The target was the (S)-ureidoglycine aminohydrolase cupin domain-containing protein from Glycine subgen. Soja.

Target (residues written without a prefix): MTPNKLYFHLSPDLTTVFFHLTPELTMSVESKPTELRLLELGVISWTKWGRAPGQYESHTEAQETYFLLRGRVKFIPKDSTYDPIEFGAGDLVTIPKGLTCTWDISVAVDAHYKFQP

Starting antibody Fv (heavy chain H: and light chain L:, each numbered sequentially): VH: DVQLQESGPSLVKPSQTLSLTCSVTGDTSGFQRWSWIRKFPGNRLEYMGYVIDSGSTYYNPSLKSRISITRDTSKNQYYLDLNSVTTEDTATYYCANLWNFYWGQGTLVTVSA VL: DIVLTQSPATLSVTPGNSVSLSCRASQSIMFSLHWYQQKSHESPRLLIKYALVLESGIPSRFSGSGSGTDFTLSINSVETEDFGMYFCQQDYTDPYTFGGGTKLEIK

Folding the sequences together gives this model.
């Protein structure tokens, strides 16, 4: 087993990091999407979500997409060979269905999110 | 729906502590930021701070540690304490939940000798 | 702190005409800008949330536009019940801040 390796690549425009957590599971973090892109995605109409600082385990039942207005998160996939993935305010994060993880929140999260079964 | 109602004194003397209660009714499930806002004569609004159900708080630095906001979930109330008031603290005080955009009716508090 | 600058301070309008109220933020707040109406002796009434979204129960003559630093509240065909104070509020970062307001009065 290759020790402690996170496999990722950047989008051609360098705004999005894709994290290949397993062959089947890919997560993305898009830094500071344009306001036009957020409008086209409909982010301002998505459900509001907030979470106080703390450590939270979760398992995604479907794809989840978050746009963070505030917060600082260390996202820890269940397999301990992965480095934590960091994201925060201004990031658009897509988490695949079927991922077990820990959210280590150091600054309270305010976000819009949608659930895409 | 959520309803918020302020209560407390309408007159406070300088150097005293201004203490207000916000009574909350209705559905308070989920994440909430329980806030206090004040409107000065001349219509300027100032965000004072919030408390969340975990007890974590945020206070506007402009209030220089004079402020305390606390929450009693068992009574569905939250409170403002503003220490060492002066006449410059005369304002209409609102409790509000700006997460869901609910406002109380407001209560005028006058600080005078 | 993020400063919200509203203009004009006062706007006089004949009923039936349309108006636009401006709110400018000192730095980008994306869409985290909300518009309120407040009449004398009343609680603030939410009109527009997230710059663009009309609140349920608000007449469709109200609309919001803009993002980032420049925001506009538009009132199509002003009615007499529309007079009062209008203010913008941001919740992008702590502390939340409010604009100084625009007084809409009937000419």
């Amino acid at each position: 087993m290759t020790p402690n390796k996170l496999y990722f690549h950047l989008s051609p425009d360098l705004t999005t990091v894709f994290f290949h957590l397993t062959p089947e599971l890919t997560m993305s973090v898009e830094s500071k999407p344009t306001e036009l892109r957020l409008l086209e995605l409909g982010v301002i109409s998505w459900t509001k979500w907030g979470r106080a600082p703390g450590q939270y385990e979760s398992h995604t039942e479907a794809q989840e997409t978050y746009f963070l207005l505030r917060g600082r998160v260390k996202f820890i996939p269940k397999d301990s060979t992965y480095d934590p993935i960091e994201f925060g305010a201004g990031d658009l994060v897509t988490i695949p269905k079927g991922l077990t993880c820990t959210w280590d929140i150091s600054v309270a999260v305010d976000a819009h999110y949608k659930f895409q079964p | 729906d959520v309803q918020l109602q302020e209560s407390g004194p309408s007159l406070v003397k300088p150097s005293q502590t201004l203490s207000l209660t916000c009574s909350v009714t209705g559905d308070t499930s989920g994440f909430q930021r329980w806030s206090w806002i004040r409107k000065f004569p001349g219509n300027r609004l100032e965000y004072m701070g919030y408390v969340i159900d975990s007890g974590s708080t945020y206070y506007n630095p402009s209030l220089k540690s004079r402020i305390s906001i606390t929450r009693d979930t068992s009574k569905n109330q939250y409170y403002l304490d503003l220490n060492s008031v002066t006449t410059e603290d005369t304002a209409t005080y609102y409790c509000a939940n700006l997460w869901n955009f609910y406002w109380g009716q407001g209560t005028l508090v006058t600080v005078s000798a | 702190d993020i400063v919200l600058t509203q203009s004009p301070a006062t706007l006089s309008v004949t009923p039936g005409n349309s108006v636009s109220l401006s709110c400018r933020a000192s730095q980008s707040i994306m869409f985290s800008l909300h518009w309120y109406q407040q009449k004398s002796h009343e609680s603030p009434r939410l009109l527009i949330k997230y710059a663009l979204v009309l609140e349920s129960g608000i007449p469709s003559r109200f609309s919001g536009s803009g993002s980032g630093t420049d925001f506009t509240l538009s009132i199509n065909s002003v009615e007499t019940e529309d007079f009062g104070m209008y203010f913008c509020q941001q919740d992008y970062t702590d502390p939340y801040t409010f604009g100084g307001g625009t007084k809409l009065e009937i000419k």

All structures and binding outcomes here were computed, and none was measured in an assay.

Step 1 was H:W99Y/L:F31W, which in silico lowered affinity. In CDR-H3, H:W99 had lain against K48, W49, G50 and D110, with a backbone hydrogen bond to K48. Tyrosine lost that bond and made one to D110. In CDR-L1, the larger L:W31 kept E35 and I44, reached L38, V43 and F67, and hydrogen-bonded to H112. Elsewhere, H:F31 left G50 and R51, and L:S28 lost its bond to E35, so the extra bulk may have unsettled the fit.

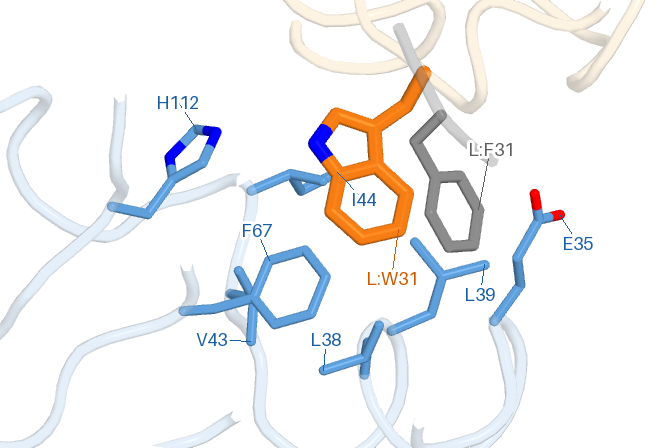
L:F31W near E35, L38, I44, F67 and H112, with the old side chain gray, the new one orange and target residues blue. Throughout, dashed lines are the polar contacts of just the one model drawn; the discussion ignores those that don't recur across predictions.

In step 2, the H:R33L/H:S56D variant was predicted to be a far weaker binder than the starting design, still the best so far. H:R33 in CDR-H1 had formed a salt bridge with D110, despite sitting near the positive R70, while H:S56 in CDR-H2 had no stable contact. The variant could not be placed reliably on the target. Leucine cannot pair with an aspartate, which made it the likelier cause.

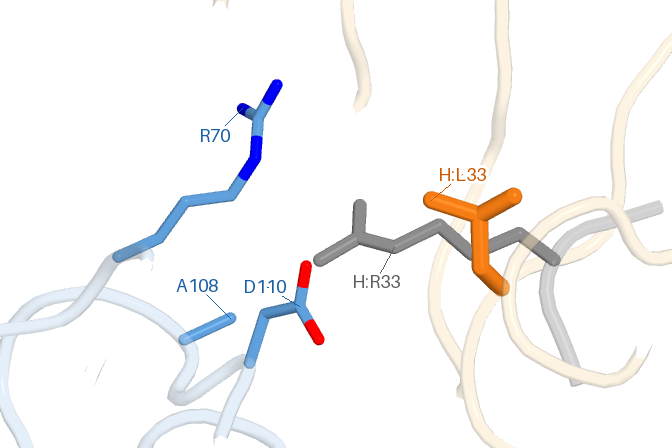
H:R33L with R70, A108 and D110.

Applied in step 3, L:M30L/L:Y50E was predicted to benefit binding, and it became the best design so far. Leucine in CDR-L1 sat against E35 and F67, as methionine had. In CDR-L2, glutamate kept I44 but gave up the tyrosine's packing on K48 and H112 and its hydrogen bond to K48. These contacts did not explain the gain, though a less flexible leucine or an acid in the vicinity of K48 might have helped.

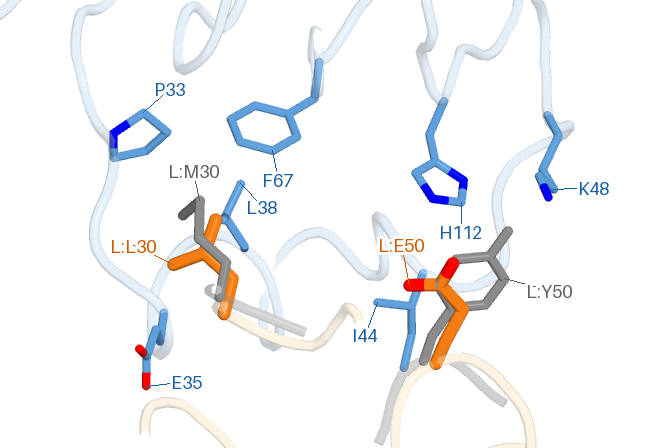
L:M30L/L:Y50E with E35, I44, K48, F67 and H112.

Step 4, H:S54N/L:D94L, likely made the binder much looser than the best design so far. In CDR-H2, serine had grazed A52, and asparagine merely brushed A52 and P53. In CDR-L3, leucine still lay against R70 but could not replace the aspartate's salt bridge, and the backbone bond from L:D91 to R70 also went. R70 seemed to need a charged partner.

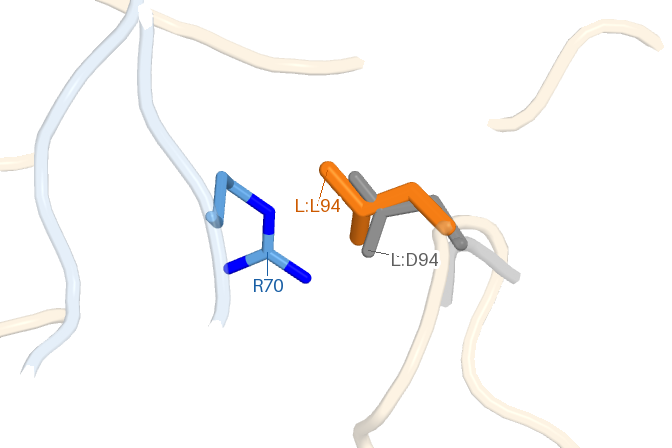
L:D94L beside R70.

Step 5 examined H:R33P alone, and predicted binding was greatly diminished. No dependable pose emerged. Proline removed the charge that had paired with D110, although it could also have distorted the backbone.

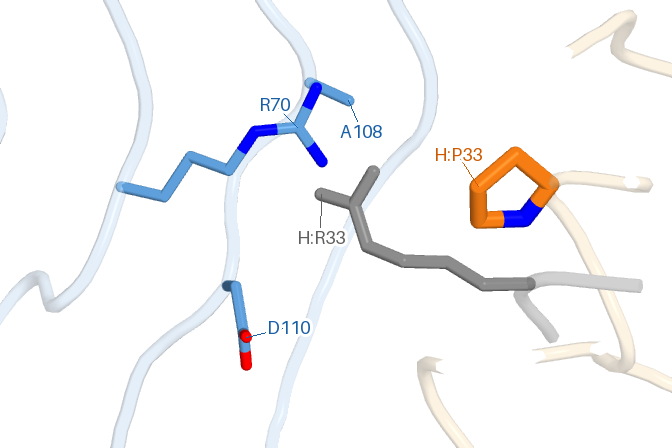
H:R33P with R70, A108 and D110.

With H:R33Q/L:S28A in step 6, the model appeared to bind far less tightly. Its placement was again uncertain. Glutamine is long and polar but cannot form the salt bridge to D110, and alanine in CDR-L1 lacks the hydroxyl that had bonded to E35. Either loss could have contributed.

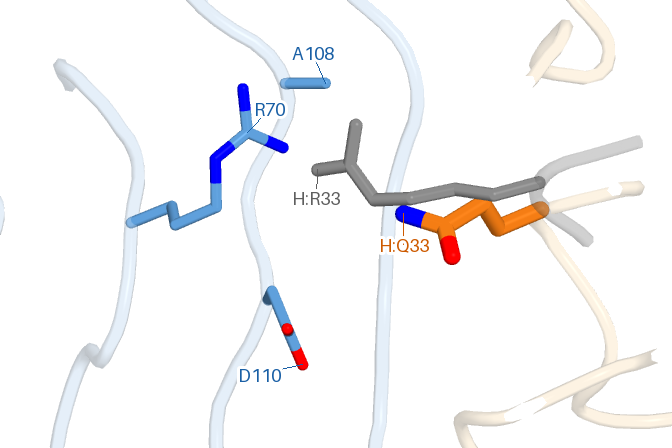
H:R33Q with R70, A108 and D110.

In silico, step 7's H:S54T/L:D94E lowered affinity. Threonine rested more fully on A52 than serine had. Glutamate kept the negative charge at L:94, yet hardly reached R70 and formed no salt bridge. That suggested side-chain length mattered as well as charge.

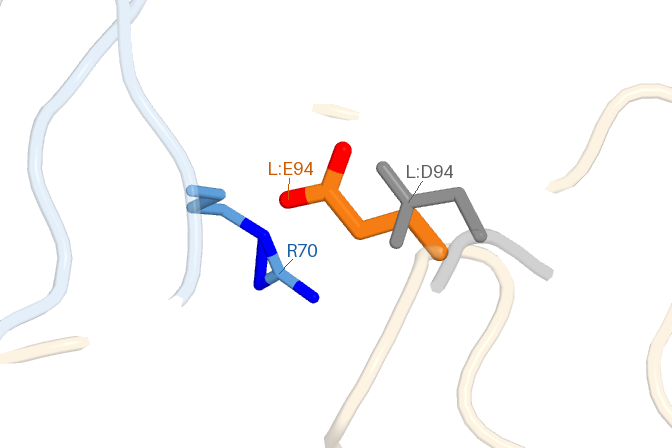
L:D94E beside R70.

The H:R33H/L:E50F variant of step 8 was computed to be much weaker than the best design so far. It had no trustworthy pose. Histidine, shorter than arginine and mostly neutral, was probably a poor partner for D110. The effect of phenylalanine, replacing a glutamate that had lain on I44, could not be separated out.

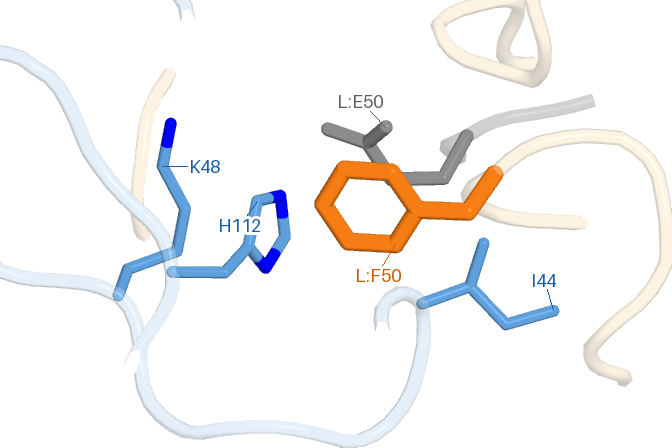
L:E50F with I44, K48 and H112.

Applied alone in step 9, L:L52F was predicted to be highly detrimental. This CDR-L2 leucine had packed on the helical residue I44, and with phenylalanine the complex could not be modelled convincingly. Both side chains are hydrophobic, so the rigid, larger ring may simply not have fitted.

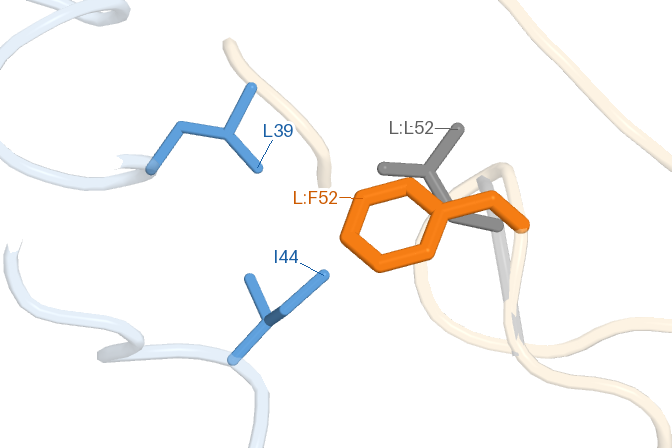
L:L52F near L39 and I44, with the variant overlaid on the earlier design's pose.

Step 10, H:R33D/L:E50F, likely gave a far looser binder. Again there was no reliable pose. Aspartate might have suited the nearby R70, but it replaced the attraction to D110 with probable repulsion. The ring at L:50, next to I44, remained confounded with the H:R33 edit.

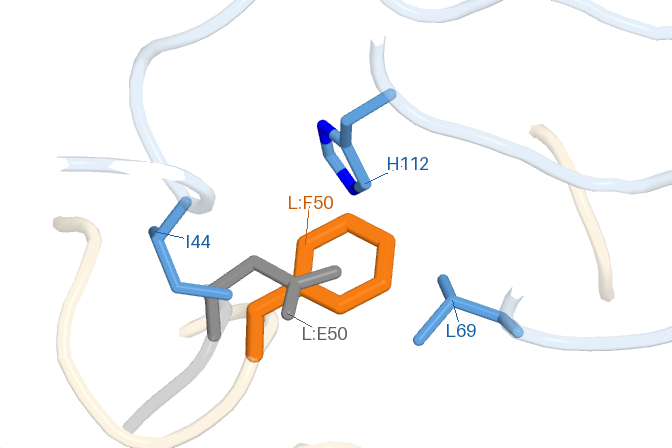
L:E50F with I44, L69 and H112.

Step 11 tested H:S56A, and modelled binding was diminished. Neither serine nor alanine held a steady contact with the target, so the interface offered no explanation. The hydroxyl may have supported the shape of CDR-H2.

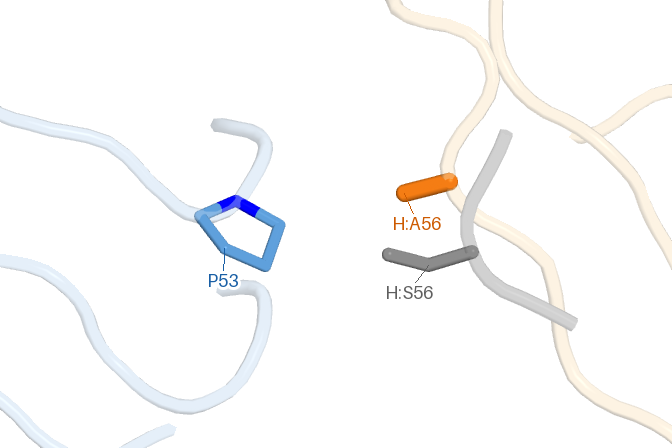
H:S56A with P53.

With H:S54D/H:Y58F in step 12, the model appeared to bind more tightly, and both edits were carried forward. Aspartate packed on the loop residue A52, which serine had only skimmed, while H:58 made no lasting contact as either ring. Threonine had also packed on A52 in a design that fared worse, so that contact was no guarantee, and neither edit could be credited alone.

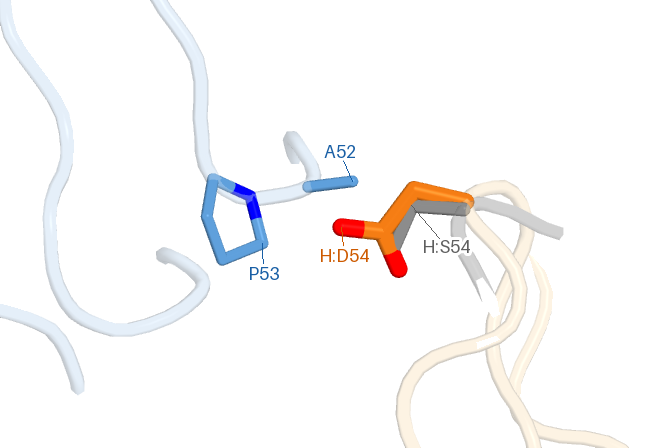
H:S54D with A52 and P53.

In silico, H:W99F raised affinity in step 13, giving a new best design so far. Phenylalanine preserved the backbone bond to K48 and the packing on K48, W49, G50 and D110, while H:F31 gained a contact with A108. The smaller ring apparently covered this strand surface well enough and may have let CDR-H1 settle closer. Unlike the tyrosine of step 1, it had no hydroxyl to draw it toward D110.

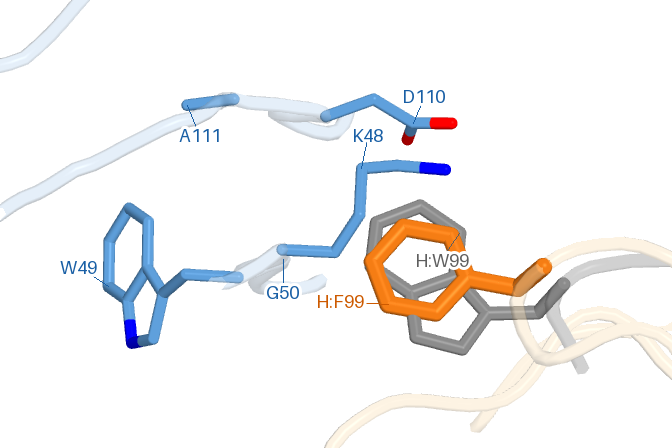
H:W99F with K48, W49, G50 and D110.

Step 14's L:L30M/L:Y92K variant was predicted to bind about as well as the best design so far, and was not kept. Methionine stayed on E35 but lost F67. In CDR-L3, L:Y92 by now only grazed R70, as did lysine, which probably explained why a positive charge was tolerated there.

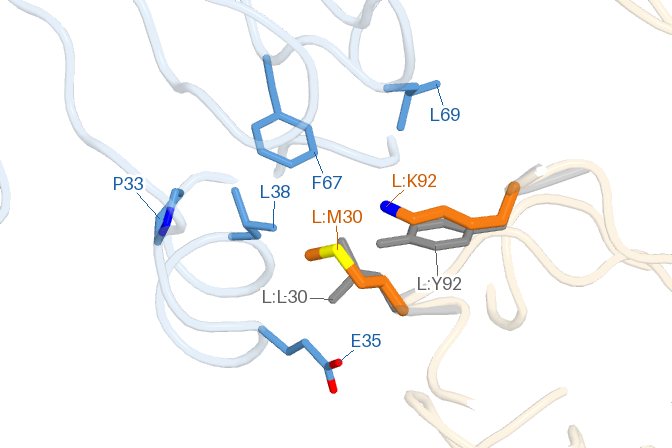
L:L30M/L:Y92K with E35, F67 and L69.

Applied in step 15, H:R33L/H:F99W was predicted to be severely detrimental. No credible pose was found. Tryptophan had been compatible with a defined complex on K48, W49 and G50 in earlier designs, so losing the arginine's bridge to D110 was probably the main cause.

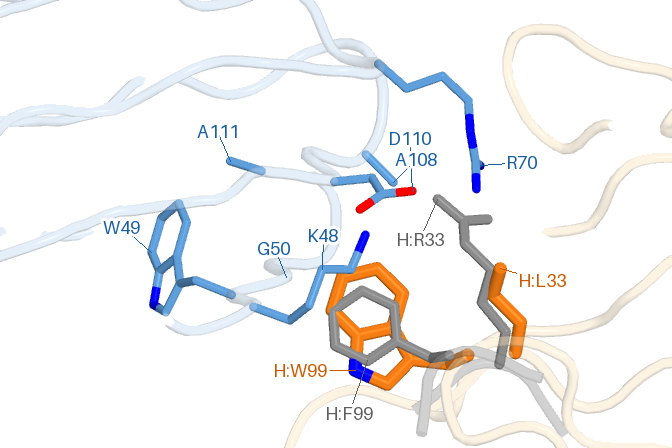
H:R33L/H:F99W with K48, W49, G50, R70 and D110.

Step 16, L:E50Y/L:Y92K, likely left the binder neither tighter nor looser, and was set aside. Glutamate at this stage touched both I44 and H112. Tyrosine kept these and restored packing and a hydrogen bond with K48, while lysine at L:92 again stayed marginal to R70. Unless the edits offset each other, the added K48 contacts were worth little.

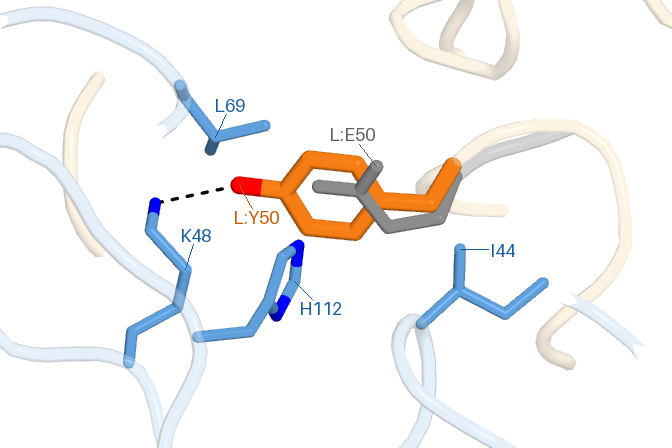
L:E50Y with I44, K48 and H112.

Step 17 examined H:F99W/L:E50Y, and computed binding was diminished. Tyrosine again bonded to K48. Tryptophan packed on the same residues as phenylalanine but lost the backbone bond to K48, and H:F31 came away from A108. Together with steps 13 and 16, this pointed to the larger ring at H:99 as the likely cause.

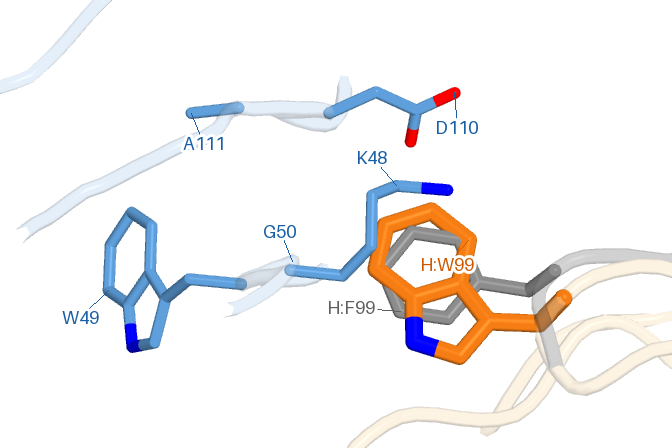
H:F99W with K48, W49, G50 and D110.

The best design overall came from step 13 and carried H:S54D/H:Y58F/H:W99F/L:M30L/L:Y50E. It was predicted to bind far better than the start, with a confidently modelled interface.

Final design: VH: DVQLQESGPSLVKPSQTLSLTCSVTGDTSGFQRWSWIRKFPGNRLEYMGYVIDDGSTFYNPSLKSRISITRDTSKNQYYLDLNSVTTEDTATYYCANLFNFYWGQGTLVTVSA VL: DIVLTQSPATLSVTPGNSVSLSCRASQSILFSLHWYQQKSHESPRLLIKEALVLESGIPSRFSGSGSGTDFTLSINSVETEDFGMYFCQQDYTDPYTFGGGTKLEIK

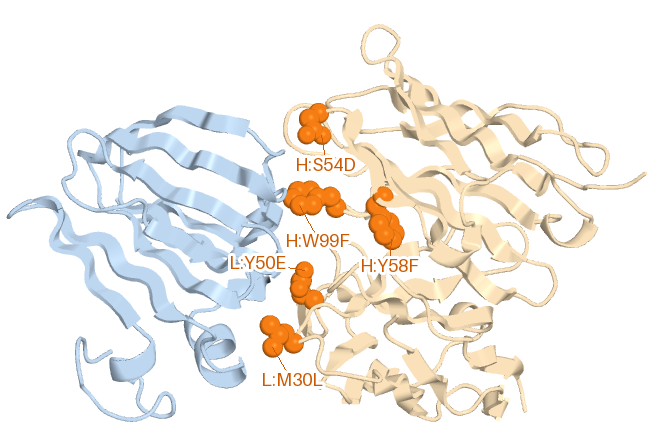
The final complex, with the target pale blue, the binder pale orange and side chains that differ from the start shown as orange spheres.

Overall, the predictions favored matched charges at the target's D110 and R70. D110 wanted arginine at H:33, since every variant without it fared far worse. R70 appeared to want aspartate at L:94, over leucine or the longer glutamate, supported by the backbone of L:D91 and the ring of L:Y96. The K48, W49 and G50 strand favored phenylalanine at H:99, with H:F31 covering G50, R51, A52 and A108.

On the helical side, I44 was met by L:F31, L:V53 and L:L52, where leucine was strongly preferred to phenylalanine. E35 took packing from L:L30 and L:F31 and a hydrogen bond from the framework residue L:S67. There seemed to be more freedom at L:30 (leucine or methionine), L:50 (glutamate or tyrosine) and L:92 (tyrosine or lysine). In CDR-H2, the predictions favored H:D54 and H:F58 as a pair, and serine over alanine at H:56. They argued against breaking either salt bridge, and against enlarging side chains that already fitted.